# Designing a nanobody against BtrV

The target is the putative anti-sigma factor antagonist BtrV from Methanomicrobiaceae: MANACGISAHTGESGAVISVTGRIDASSAGLLDTELSRLIDGGERAIIVEMGGLEYISSSGLRVLLAAKKNLKRSGGDLSIATLTPFVREVFEISGFLRIFLVYESVEEATERKGLTG

The starting binder is a nanobody (VHH): EVQLVESGGGLVQPGGSLTLSCAASGFTVEEFFVAWYRQAPGKKRELVAGIFADGWKVYMDSVKGRFTISRDNAKNSVYLQMNSLRAEDTAVYYCAAAGGYSRKYKKYWGQGTLVTVSS

All structures and binding outcomes here are computed predictions, not measurements. Residues are numbered sequentially along each chain, without an antibody numbering scheme.

The target's site combines a nonpolar helical surface (Leu62, Phe87, Val91, Ile94) with the stretch from Glu55 to Ser59 and the charged Arg23, Arg63, Glu90 and Arg99. The nanobody meets it with its framework and all three binding loops, CDR1 to CDR3. Each variant is compared with the parent sequence, the best design so far.

## The loops facing target Phe87, Ile94 and Arg23

We begin with Val58Ser + Tyr105Lys. Binder Val58 rests against target Ile94 and Ser95, and binder Tyr105 against target Glu55 and Phe87. As long as this pair is included, the binder is predicted to underperform the parent sequence. The serine keeps target Ile94 and hydrogen-bonds to target Ser95, but the lysine finds no stable partner. Lost aromatic packing may be the cost, though neither mutation is tested alone.

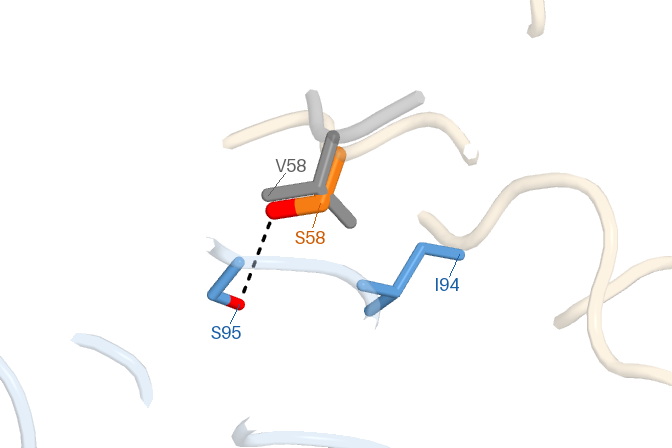
Val58Ser beside target Ile94 and Ser95, with the old side chain gray, the new one orange and target residues blue. Here and below, any dashes link polar atoms that lie close in one sampled model; the text goes by what most predictions agree on, which may be fewer bonds.

Tyr101Ser changes a CDR3 residue with no lasting target contact. As far as predicted binding goes, it is neutral, and is not kept. The serine hydrogen-bonds to target Arg23 through its backbone, apparently adding little.

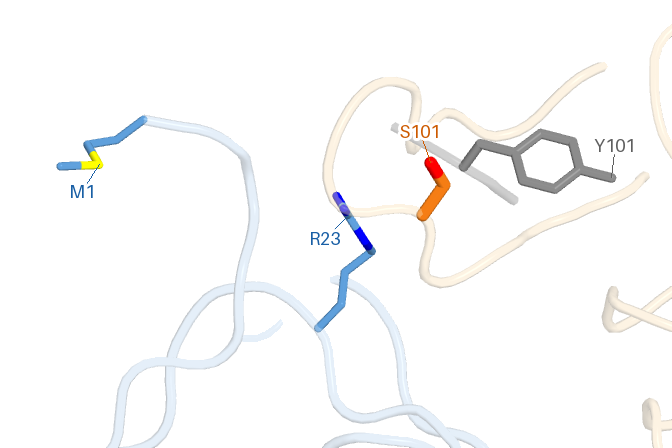
Tyr101Ser with target Met1 and Arg23.

In Phe33Trp + Tyr59Leu, the original CDR1 phenylalanine lies against target Phe87, while the CDR2 tyrosine grazes target Ile94. In the model, the pair renders the binder far less sticky toward the target. No reliable pose emerges. Tryptophan might crowd the interface, but the leucine could also be responsible.

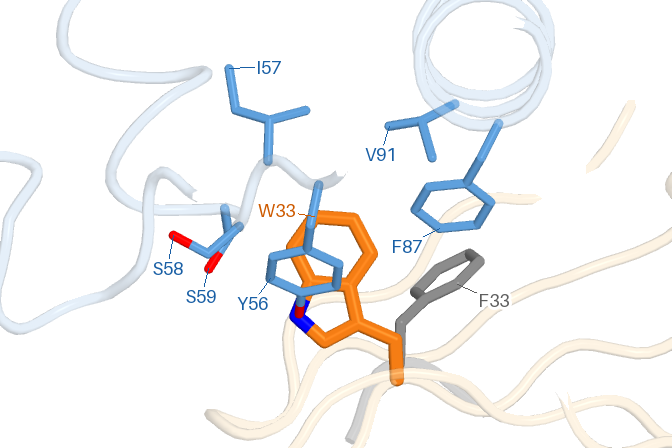
Phe33Trp overlaid on the parent pose, near target Tyr56, Phe87 and Val91.

Tyr105Thr removes the CDR3 ring that touches target Glu55 and Phe87. With it included, the binder is expected to track the parent sequence closely. Threonine packs against target Glu55 and Tyr56, suggesting that a ring is dispensable here. The parent sequence stands.

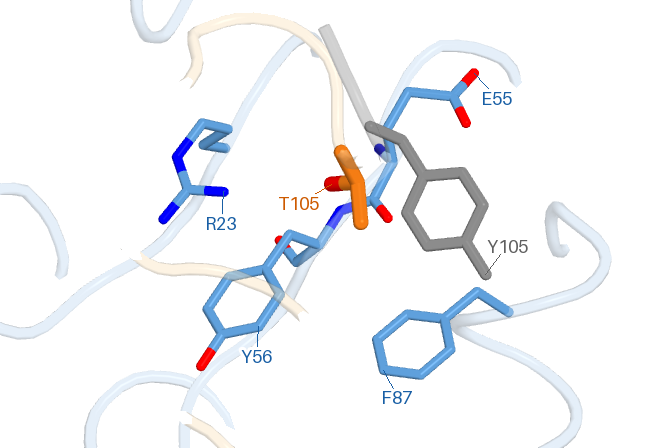
Tyr105Thr with target Glu55, Tyr56 and Phe87.

Phe33Leu + Gly50Phe replaces the ring against target Phe87 and a CDR2 glycine that brushes target Ile94. For predicted binding, the pair is strongly detrimental. The pose shifts, placing leucine against target Val91 and Ile94 and the new phenylalanine against target Ser95. Binder Tyr37 and Leu47 lose target Glu90, and contacts gained elsewhere apparently fail to compensate.

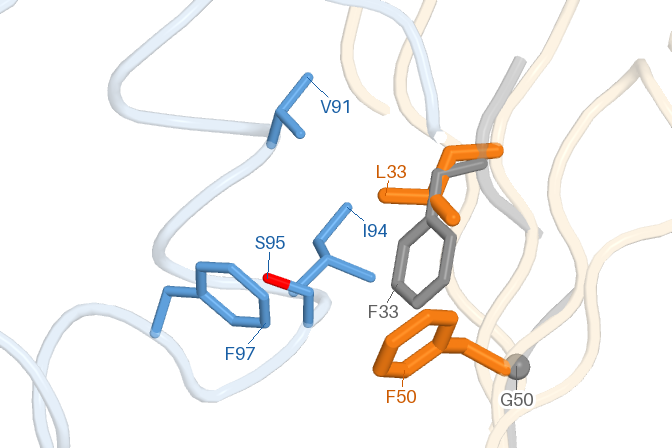
Phe33Leu + Gly50Phe near target Val91, Ile94 and Ser95, with the parent overlaid on the new pose.

Ser102Gly trims a CDR3 residue that only skims target Arg23. It leaves the modelled binder no more or less sticky, and is not adopted. The glycine backbone hydrogen-bonds to that arginine, so the serine side chain seems to matter little.

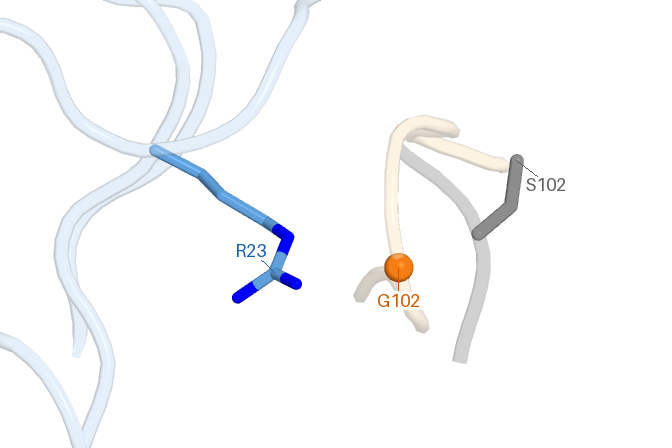
Ser102Gly near target Arg23, with the parent overlaid on the new pose.

Gly100Tyr adds a ring where the CDR3 backbone hydrogen-bonds to target Arg23. As long as it is present, the binder is predicted to fall far short of the parent sequence. The complex cannot be placed with confidence; perhaps the loop has no room for so large a side chain.

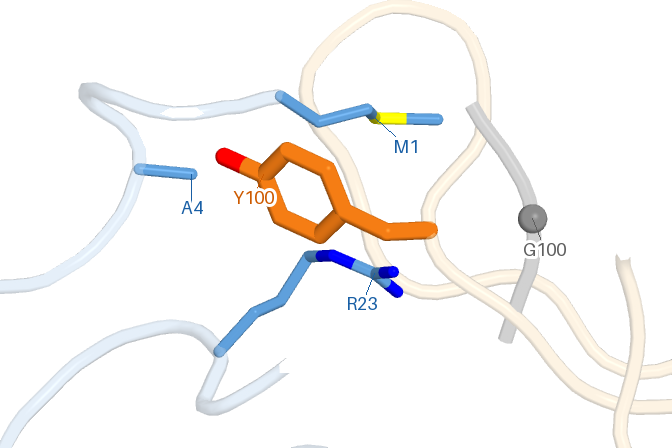
Gly100Tyr overlaid on the parent pose, near target Met1, Ala4 and Arg23.

Phe33Ala + Tyr59Lys revisits the binder's contact with target Phe87 and its glancing touch on target Ile94. As far as computed binding goes, the pair is highly detrimental. There is no dependable pose to inspect. Alanine could leave a hollow beside the target ring, although the lysine's share is unknown.

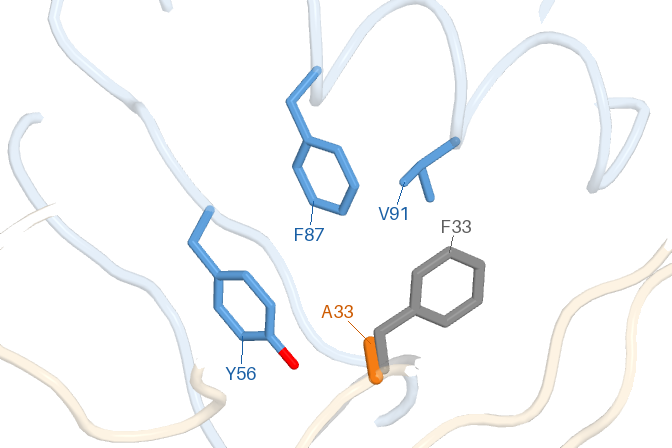
Phe33Ala overlaid on the parent pose, near target Tyr56, Phe87 and Val91.

## CDR2 against target Ser59 and Leu62

Trp56Ser removes a large binder ring lying on target Ser59 and Leu62. In the prediction, it renders the binder less sticky. Serine makes only marginal contact with target Ser59 and Arg63, and probably offers too little nonpolar surface.

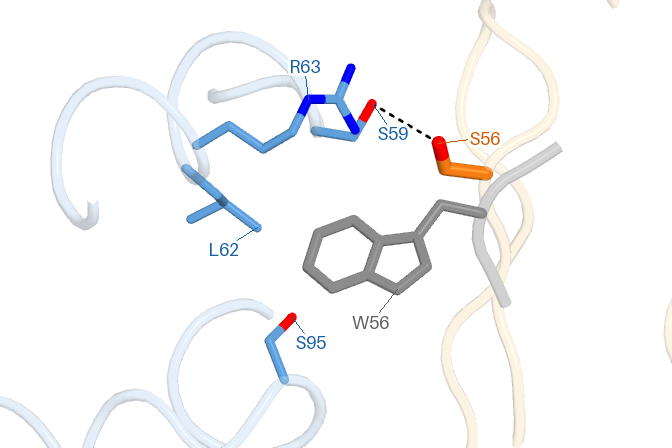
Trp56Ser with target Ser59, Leu62 and Arg63.

Trp56Val replaces the same ring over target Ser59 and Leu62 with a branched aliphatic group. With valine included, the binder is predicted to outbind the parent sequence. Valine still packs against target Ser59, while binder Phe33 gains target Tyr56 and binder Val58 loses target Ser95. A compact nonpolar group may preserve packing that serine cannot, while letting the interface settle differently. This variant becomes the parent sequence.

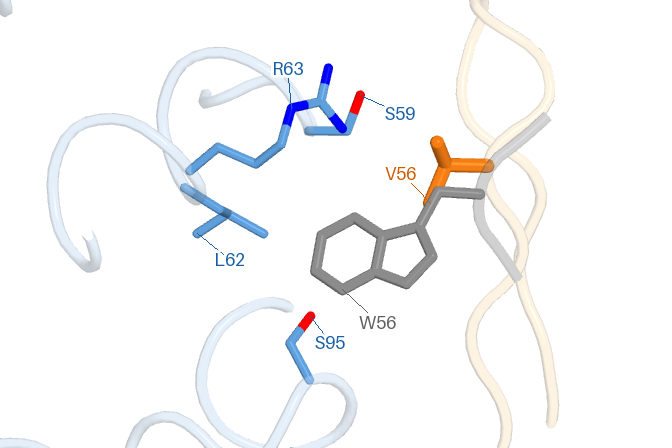
Trp56Val with target Ser59, Leu62 and Arg63.

## CDR3 and CDR1 against target Arg23, Tyr56 and Phe87

Gly100Arg + Ser102Val alters two neighbors of target Arg23: the glycine bonds to it through the backbone, and the serine grazes it. For predicted binding, the pair is severely detrimental. No trustworthy pose results, so crowding and repulsion between the arginines remain conjectures.

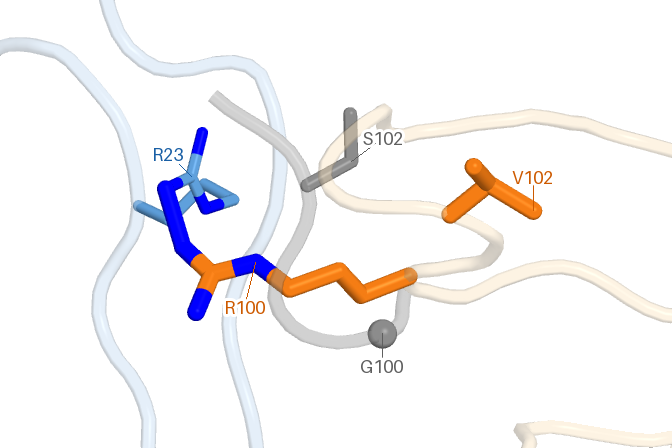
Gly100Arg + Ser102Val with target Arg23.

Phe33Tyr + Gly100Pro changes the ring now touching target Tyr56 and Phe87, along with the glycine bonded to target Arg23. Together they make the modelled binder much less sticky, and its placement is uncertain. A buried hydroxyl could be costly, as could proline, which restricts the backbone and lacks an amide hydrogen.

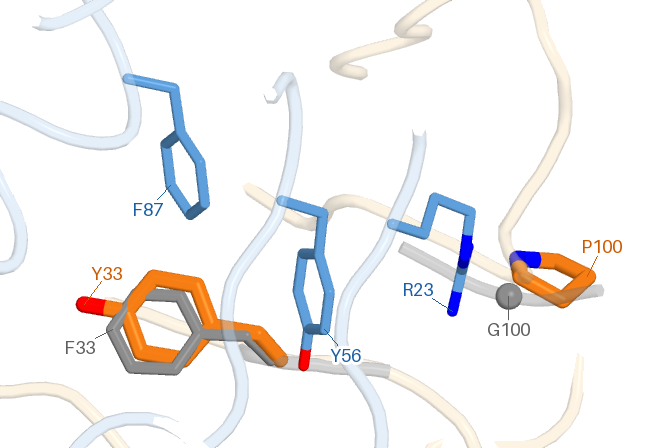
Phe33Tyr + Gly100Pro overlaid on the parent pose, near target Arg23, Tyr56 and Phe87.

Phe33Arg + Val56Asn puts polar groups in place of the ring on target Tyr56 and Phe87 and the valine on target Ser59. With both included, the binder is expected to underperform the parent sequence by a wide margin. No convincing pose is found. Either mutation might sacrifice useful nonpolar packing.

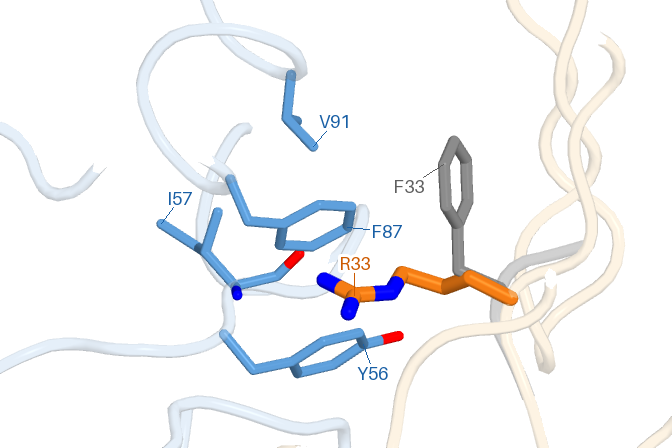
Phe33Arg overlaid on the parent pose, near target Tyr56, Phe87 and Val91.

Phe33Leu alone changes only the partner of target Tyr56 and Phe87. As far as predicted binding goes, it is strongly detrimental, leaving no reliable pose. Here the loss can be assigned to binder position 33. Since leucine is also hydrophobic, the site probably favors phenylalanine's particular flat shape.

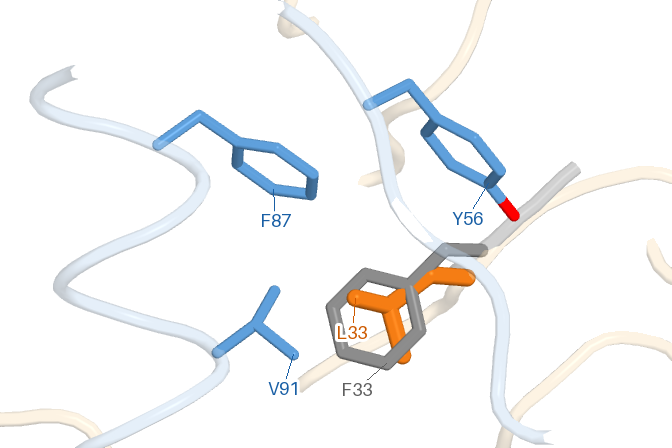
Phe33Leu with target Tyr56, Phe87 and Val91.

## The salt bridges and neighboring CDR3 residues

Asp54Trp replaces a CDR2 carboxylate that hydrogen-bonds to target Ser59 and forms a salt bridge with target Arg63. In the model, it renders the binder far less sticky. The pose is unresolved, but losing the charge pair and adding bulk are both plausible causes.

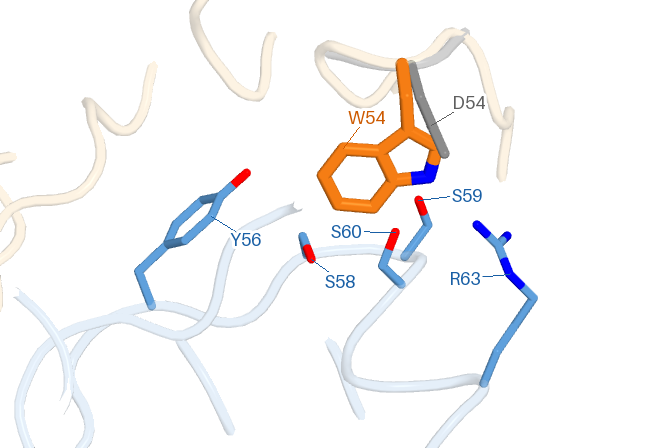
Asp54Trp overlaid on the parent pose, near target Ser59 and Arg63.

Gly99Asp + Lys107Glu adds two acids to CDR3. The glycine lightly touches target Arg23 and Tyr56, while the lysine lies on target Phe87 and pairs with target Glu90. As long as both mutations are present, predicted binding falls far below that of the parent sequence. The aspartate has no steady partner, and the new glutamate sits near target Glu90. Turning attraction into repulsion likely contributes, though that effect is not isolated.

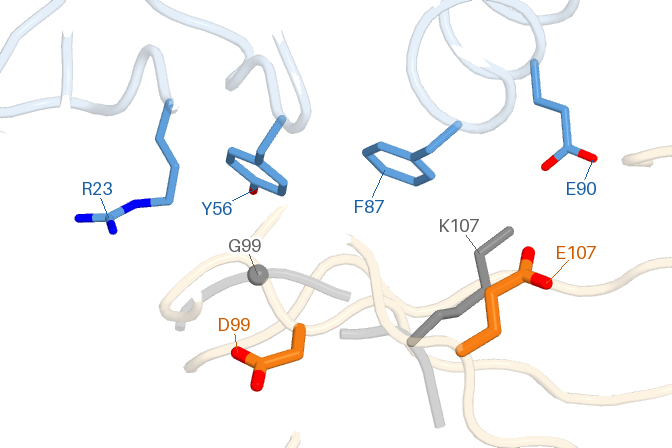
Gly99Asp + Lys107Glu with target Arg23, Tyr56, Phe87 and Glu90.

Val34Met + Ala98Ile changes a CDR1 valine with no stable target contact and a CDR3 alanine touching target Phe87. For predicted binding, the pair is beneficial. Isoleucine reaches both Tyr56 and Phe87 of the target, while binder Lys107 loses its contact with the latter. Methionine gains no steady contact. Fuller packing against the rings is a likely explanation, but methionine could help indirectly. Both mutations enter the parent sequence.

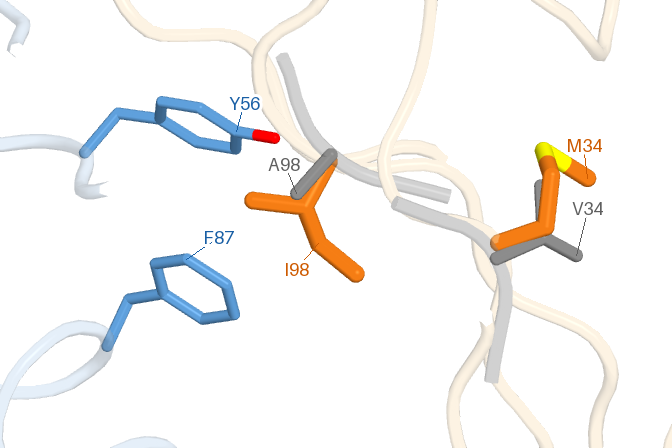
Val34Met + Ala98Ile with target Tyr56 and Phe87.

Gly100Thr replaces the glycine whose backbone bonds to target Arg23. It makes the modelled binder neither more nor less sticky, and is not retained. Threonine also hydrogen-bonds to that arginine, suggesting that a small polar residue fits where tyrosine does not.

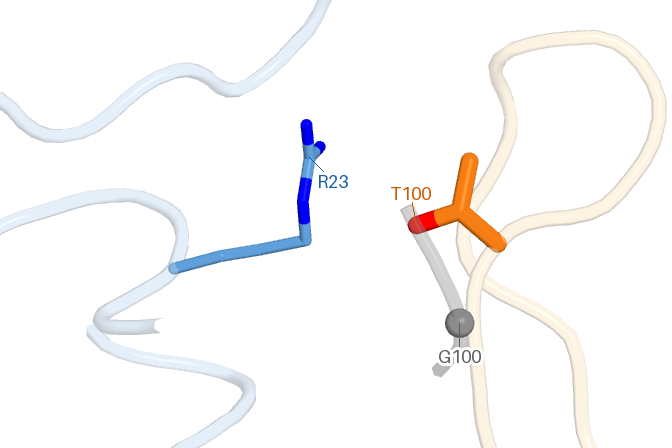
Gly100Thr with target Arg23.

## The whole interface

The best design carries Val34Met + Trp56Val + Ala98Ile, has a confidently modelled interface, and is predicted to bind better than the starting nanobody.

Its sequence is: EVQLVESGGGLVQPGGSLTLSCAASGFTVEEFFMAWYRQAPGKKRELVAGIFADGVKVYMDSVKGRFTISRDNAKNSVYLQMNSLRAEDTAVYYCAAIGGYSRKYKKYWGQGTLVTVSS

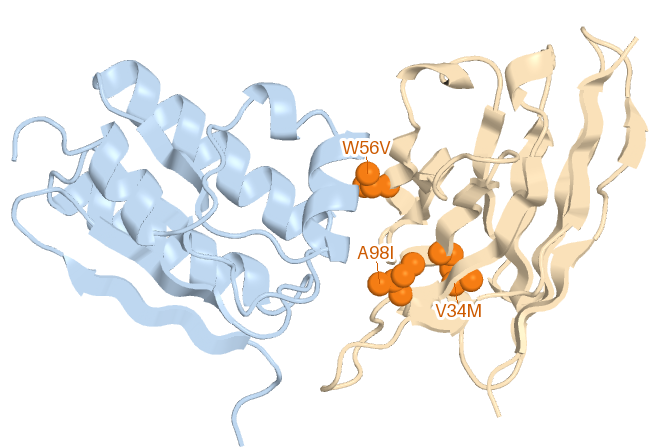
The final complex, with the target pale blue, the binder pale orange and the side chains that differ from the start as orange spheres.

The predictions favor close nonpolar packing against target Tyr56 and Phe87, supplied by binder Phe33 and by Ile98, tested only alongside Met34. At binder position 56, compact valine is preferred to tryptophan, and serine trails both. Binder Leu47 and Val58 cover target Ile94, and binder Phe52 covers target Leu62, though none is varied alone.

Around this packing, the favored designs keep complementary charges: binder Asp54 opposite target Arg63, binder Asp61 opposite target Arg99, and lysine at binder position 107. Binder Tyr37 supplies a hydrogen bond to target Glu90. Binder position 100 accepts glycine or threonine beside target Arg23, and positions 101, 102 and 105 each tolerate a smaller residue. The predictions argue against replacing binder Phe33, trading Asp54 for a large hydrophobe, adding bulk at position 100 and, less certainly, placing an acid next to target Glu90.